# Side-chain replacements in a nanobody against chorismate mutase

The target is chorismate mutase from Silvanigrellaceae: MKKTILSFLLVLSFPSVYACSDHESASNNIKHEKTEKCEDLNCVRKHIDEINKEIISLLAKRMEYVNLAGEIKLKNNIATAYDKKRSDHVVDTAEEFGKSKGLPEGFTKSVFQVIVDKSAENEQKNMDQVKVKK

The starting nanobody is: QVQLQESGGGLVQAGGSLRLSCKASGITVSRHRMTWYRQAPGKERELVALILRIGFTNTVDSVKGRFTISRDNVQNTVYLEMNNLKPEDTAVYYCNAFDYNKRENYWGQGTQVTVSS

The two are predicted to dock like this:
Amino acid sequence: MKKTILSFLLVLSFPSVYACSDHESASNNIKHEKTEKCEDLNCVRKHIDEINKEIISLLAKRMEYVNLAGEIKLKNNIATAYDKKRSDHVVDTAEEFGKSKGLPEGFTKSVFQVIVDKSAENEQKNMDQVKVKK
Amino acid sequence: QVQLQESGGGLVQAGGSLRLSCKASGITVSRHRMTWYRQAPGKERELVALILRIGFTNTVDSVKGRFTISRDNVQNTVYLEMNNLKPEDTAVYYCNAFDYNKRENYWGQGTQVTVSS
């Protein structure tokens, strides 16, 4: 099969530049950026900035479902957003998954505790806005 | 920008019926929590009825069985069907849309409902 567009001119002159187009199997569960070499701090920070955007996008998506959960709670006459058993399960599950991905012990737990607590606060505020007065 | 335009208010005799409309532009009613509020002279604005994005509806006890909220996603409009109207239902009725992402409320200018005894 023809190599992808590895810059036809570069293939003719510089076969060793294939590192930019290679498939590094060591990065199977990591995005392509993990195989990219950085030689200075600015390069590293640029990659971190891009990853931060992805994290924020996923937090926004997660919040959409938290707000839907709040609406389902309202439908089912449940006035309280926070559920300790569910919250503990989410945090504990996140910690175990984070460790399986090589994150330091306690890292994912601390992060998800904040995510869960802040999400429940926001969910409660939204539910309280439509509390029917007696 | 976002606009909510209420219509359908007016003067009606006790026991009568009205249908209020809230036509939205700049937002999609099915993607917002939509609410009717009312405010009588000298009183605080009070919630009357709501329809959640998931389609669940609810009304306050004082109008339960008499008022029905609904929405038409094609017309981008929310309705309040008001039956068996009473003088205490006299108020300015406001449409509200809540944007969960921005945590912002959008208000219409209101429509007057007057129920004569």

The site is mostly helical. One target stretch supplies Asn67, Leu68, Glu71, Ile72, Leu74 and Lys75, another supplies Asn126, Gln129 and Val130, and Asn77 and Val132 lie in loops. The nanobody's CDR2 mainly faces the first stretch, CDR1 and the framework lie over the second, and CDR3 spans both.

Numbering is sequential along each chain, and every replacement is in the nanobody. All structures and effects of sequence changes are computed predictions, not measurements.

Step 1. Leu52Gly + Asn105Leu alters a CDR2 leucine resting against target Glu71 and Leu74, and a CDR3 asparagine that grazes target Gln129. Predicted affinity decreases sharply. The variant has no reliable placement, perhaps because glycine removes the cover over Leu74.

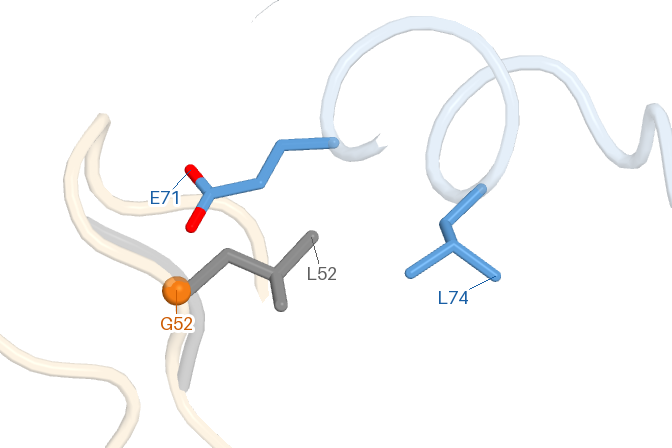
Leu52Gly near target Glu71 and Leu74, with the old side chain gray, the new one orange and target residues blue. The close-ups each come from a single predicted structure, whose polar contacts are dashed; the description keeps to bonds found in a majority of the models.

Step 2. In Ser30Asn + Arg53Ile, the CDR1 serine has no lasting contact, while the CDR2 arginine forms a salt bridge with target Glu71. The modelled interface improves, and this becomes the best design so far. Asn30 stays free. Ile53 gives up the bridge but keeps the backbone hydrogen bond to Glu71 and adds contact with target Leu68. That nonpolar patch may be worth more than the charge pair.

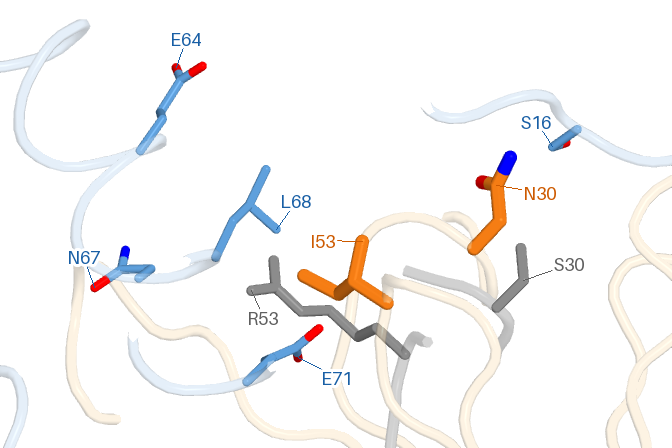
Ser30Asn + Arg53Ile, with target Leu68 and Glu71.

Step 3. Thr35Phe + Asn105Tyr puts aromatic rings where small polar residues brush target Val130 and Gln129, respectively. The pair is predicted to weaken binding greatly. No dependable binding geometry emerges, and crowding by either ring is a possible cause.

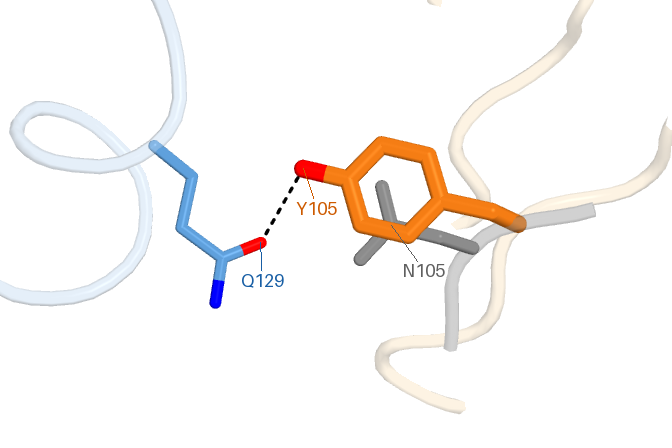
Asn105Tyr beside target Gln129.

Step 4. Leu50Phe + Tyr100Thr changes a CDR2 leucine on target Val130 and a CDR3 tyrosine that lies against target Asn67, Glu71 and Asn126, hydrogen-bonding to Glu71. The variant comes out behind in the prediction. Phe50 still meets Val130, and Thr100 makes backbone hydrogen bonds with both asparagines but no longer reaches Glu71. Nanobody Arg33 gains a salt bridge to Glu71, while Ile53 loses Leu68. The new polar contacts apparently fail to repay the losses.

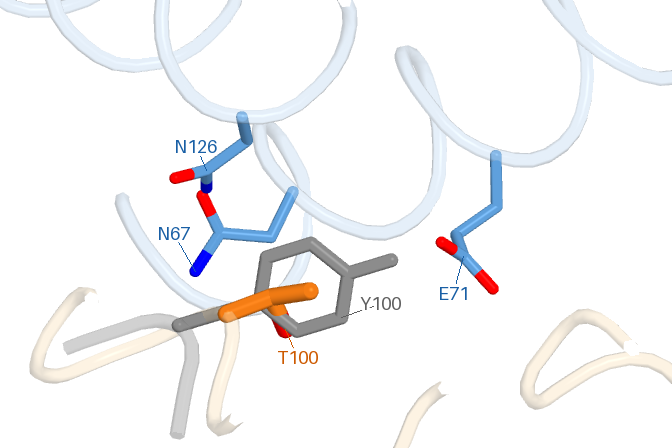
Tyr100Thr among target Asn67, Glu71 and Asn126.

Step 5. Phe98Leu + Arg103Trp acts on CDR3, where the phenylalanine leans on target Asn126 and Gln129, and the arginine touches target Lys125 and hydrogen-bonds to Asn126. The modelled interface deteriorates severely. With the placement uncertain, either the lost flat ring or the bulky tryptophan could be responsible.

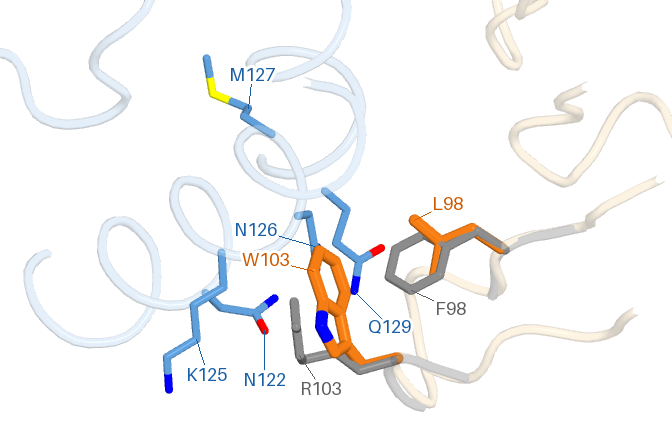
Phe98Leu + Arg103Trp, with target Lys125, Asn126 and Gln129.

Step 6. Leu52His + Asn105Gln revisits the leucine on target Glu71 and Leu74 and the asparagine near target Gln129. It is predicted to diminish binding substantially, and the nanobody finds no settled position. A polar ring may fit poorly against Leu74, although the longer Gln105 could contribute.

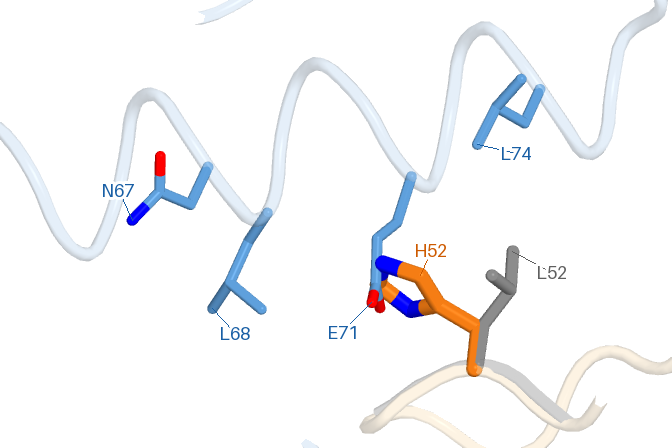
Leu52His facing target Glu71 and Leu74.

Step 7. Ile54Val + Phe98Leu trims the ring on target Asn126 and Gln129, along with a CDR2 isoleucine nestled against target Glu71, Ile72 and Lys75 and backbone-bonded to Glu71. Predicted affinity decreases steeply. The complex is too uncertain to read, but shrinking side chains on both stretches plausibly loosens the fit.

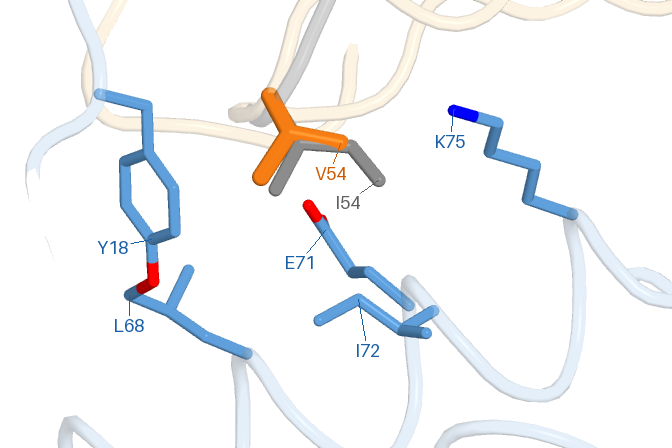
Ile54Val beside target Glu71, Ile72 and Lys75.

Step 8. Leu50Glu + Ile54Tyr replaces the aliphatic contacts with target Val130 and with the patch around target Ile72. The design falls far behind in the prediction and lacks a credible docking. A charge against valine would be costly to bury, and tyrosine may be too large for the isoleucine's space.

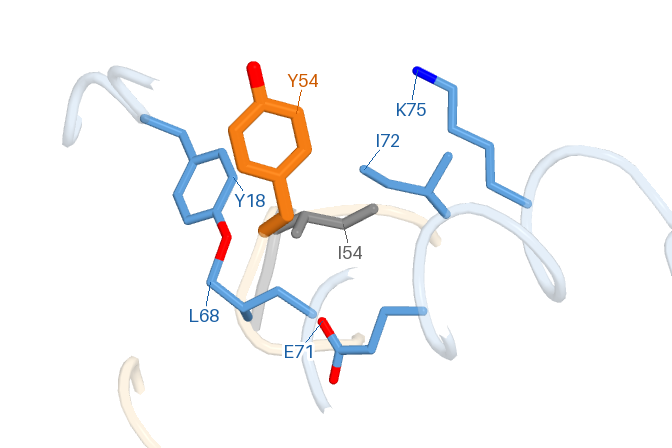
Ile54Tyr with target Glu71, Ile72 and Lys75.

Step 9. Asn58Lys + Asn101Ser changes a CDR2 residue with no regular partner and a CDR3 residue that skims target Glu64 and Asn67. Predicted affinity increases, and both replacements are carried forward. Lys58 just reaches target Asn77, while Ser101 holds no persistent contact. These faint changes do not explain the gain.

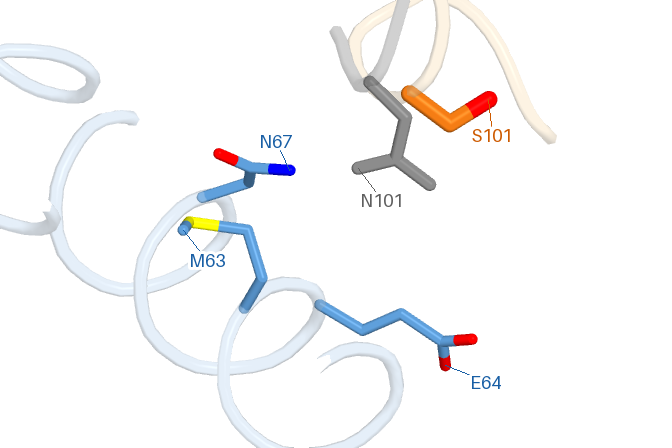
Asn101Ser near target Glu64 and Asn67.

Step 10. Leu50Gly + Lys58Ile removes the side chain on target Val130 and shortens the one approaching target Asn77. Binding is predicted to weaken drastically. No trustworthy arrangement results, possibly because glycine leaves a gap over Val130.

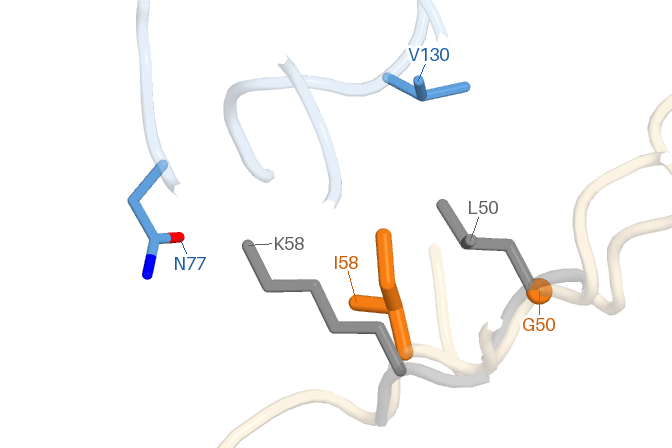
Leu50Gly + Lys58Ile, with target Val130 and Asn77.

Step 11. Lys58Arg + Arg103Gly exchanges the lysine at the edge of target Asn77 and an arginine that now hydrogen-bonds to target Asn122 while sitting close to target Lys125. The pair is predicted to boost binding, giving a new best design so far. Arg58 hydrogen-bonds to Asn77 and the backbone of target Leu74, as its forked, donor-rich tip allows. Gly103 makes no lasting contact but removes a positive charge near Lys125. Either effect, or both, may account for the gain.

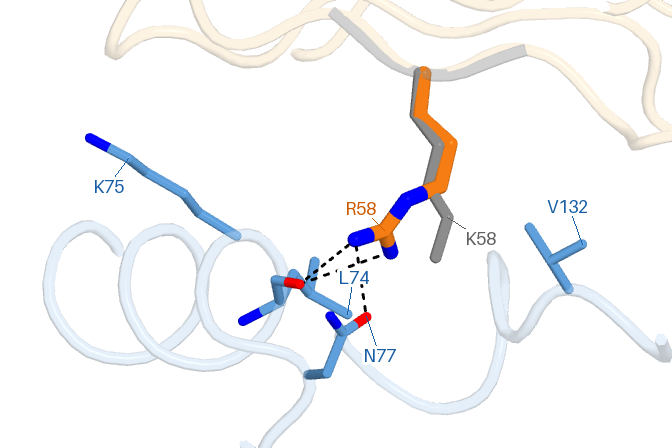
Lys58Arg with target Leu74 and Asn77.

Step 12. Phe98Asn + Tyr100Ser makes small polar residues of the CDR3 rings flanking target Asn126. The modelled interface deteriorates markedly. Asn98 hydrogen-bonds to target Gln129, Ser100 bonds to target Asn67 and, through its backbone, Asn122, and Ser101 meets target Met63. Position 100 again loses Glu71. Added hydrogen bonds seem a poor substitute for broad aromatic contact.

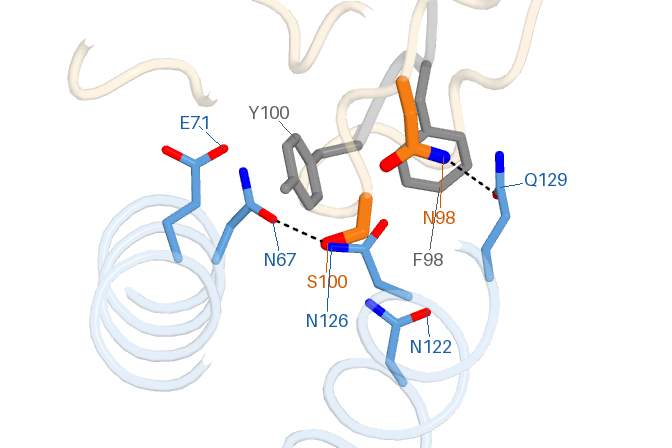
Phe98Asn + Tyr100Ser, with target Asn67, Glu71, Asn122, Asn126 and Gln129.

Step 13. Ile54Val + Arg58His shortens the isoleucine against target Ile72 and the arginine bonded to target Leu74 and Asn77. A large decrease in predicted affinity follows, with no well-defined complex. Histidine probably lacks arginine's reach, though Val54 was also part of the loss in step 7.

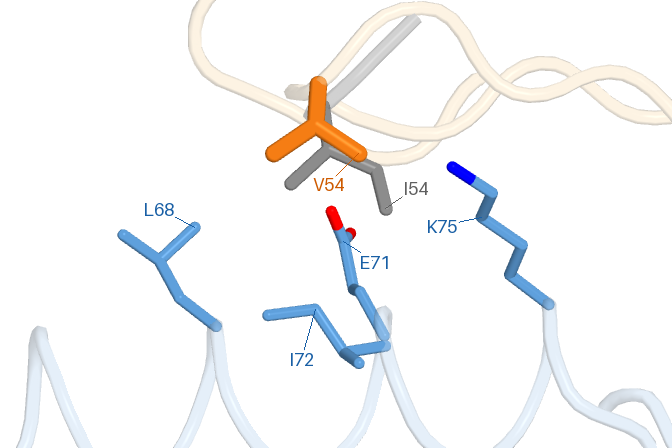
Ile54Val near target Glu71, Ile72 and Lys75.

Step 14. Leu52Met + Ile54Gly alters the CDR2 residues that together cover target Glu71, Ile72, Leu74 and Lys75. This comes out far behind in the prediction. The binding mode is unresolved; glycine may both strip away packing and make the loop more flexible.

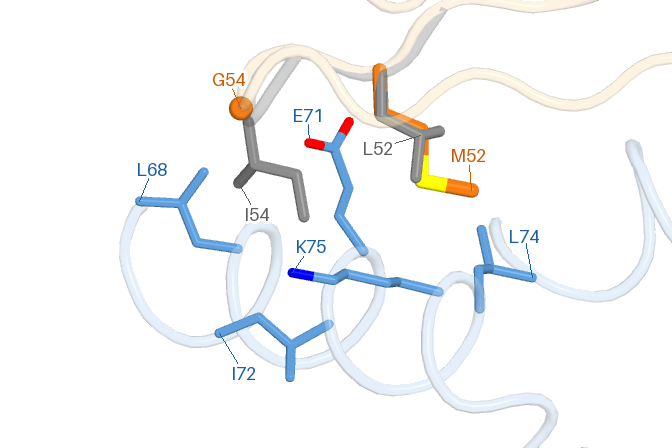
Leu52Met + Ile54Gly, with target Glu71, Ile72, Leu74 and Lys75.

Step 15. Leu52Val + Ile54Leu keeps those same contacts with the target's Glu71 helix aliphatic but changes their branching. Even so, predicted affinity decreases heavily and the placement becomes unreliable. Side-chain shape, beyond hydrophobicity alone, seems to matter at one or both positions.

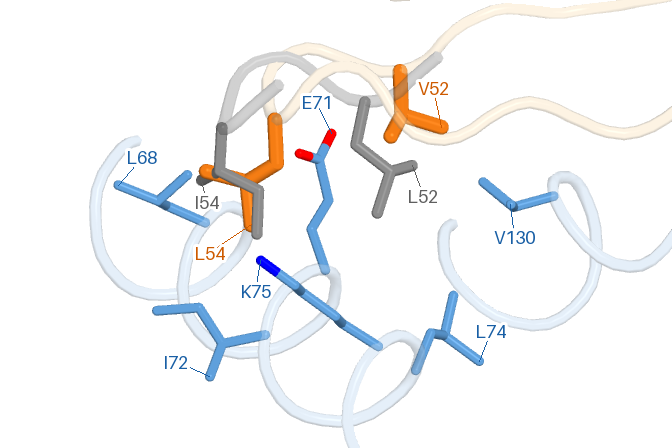
Leu52Val + Ile54Leu, with target Glu71, Ile72, Leu74 and Lys75.

Step 16. Leu52Met + Phe56Tyr changes the leucine on target Glu71 and Leu74 and adds a hydroxyl to the CDR2 ring against target Lys75. The result is predicted to diminish binding. Both new residues keep their partners, but Ile54 loses Lys75, suggesting a subtle shift in fit. Since Met52 can sit in an intact interface here, Gly54 is the likelier source of the larger loss in step 14.

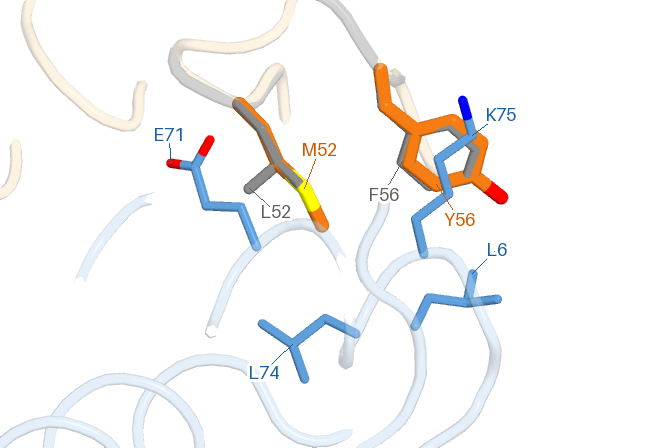
Leu52Met + Phe56Tyr, with target Glu71, Leu74 and Lys75.

Step 17. Arg33His + Thr35Ser shortens two CDR1 residues. The arginine hydrogen-bonds to target Gln129 and the Asn126 backbone and lies against Val130, which the threonine only brushes. The modelled interface deteriorates greatly, leaving no convincing orientation. Histidine is probably too short to maintain the arginine's network.

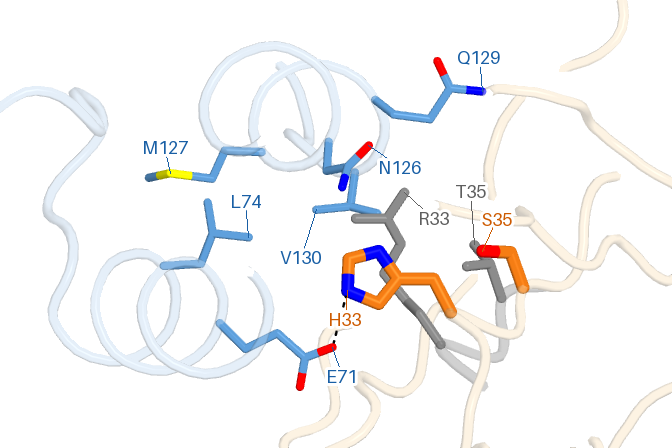
Arg33His + Thr35Ser, with target Asn126, Gln129 and Val130.

The best design overall comes from step 11 and is far ahead of the start in the prediction, with a confidently modelled interface. It carries Ser30Asn + Arg53Ile + Asn58Arg + Asn101Ser + Arg103Gly.

Its sequence is: QVQLQESGGGLVQAGGSLRLSCKASGITVNRHRMTWYRQAPGKERELVALILIIGFTRTVDSVKGRFTISRDNVQNTVYLEMNNLKPEDTAVYYCNAFDYSKGENYWGQGTQVTVSS

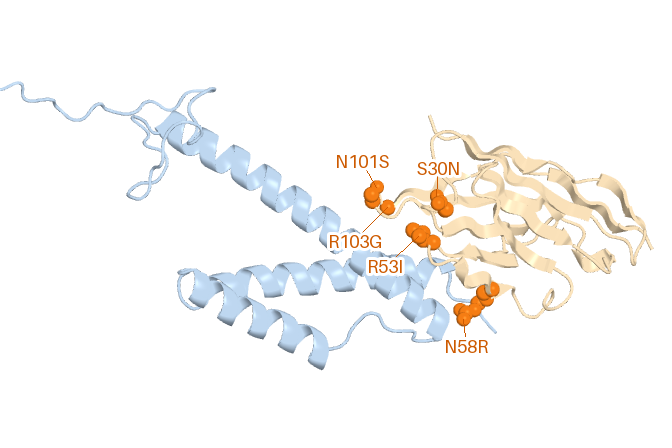
The final complex, with the target pale blue, the nanobody pale orange and the changed side chains as orange spheres.

Because replacements came in pairs, individual preferences remain inferences. The predictions favor a closely fitted nonpolar CDR2, with Leu52, Ile53, Ile54 and Phe56 along the target helix from Leu68 to Lys75 and backbone hydrogen bonds to target Glu71. Target Val130 suits aliphatic cover from nanobody Leu47 and Leu50. Long hydrogen-bond donors are favored at nanobody position 33, reaching target Asn126 and Gln129, and position 58, reaching target Asn77 and the Leu74 backbone. In CDR3, the predictions favor the aromatic Phe98 and Tyr100 around target Asn126, while positions 101 and 103 accept small residues.

The predictions argue against reshaping Leu52 or Ile54, putting glycine or a charge opposite target Val130, shortening Arg33 or Arg58, and trading the CDR3 rings for small polar side chains.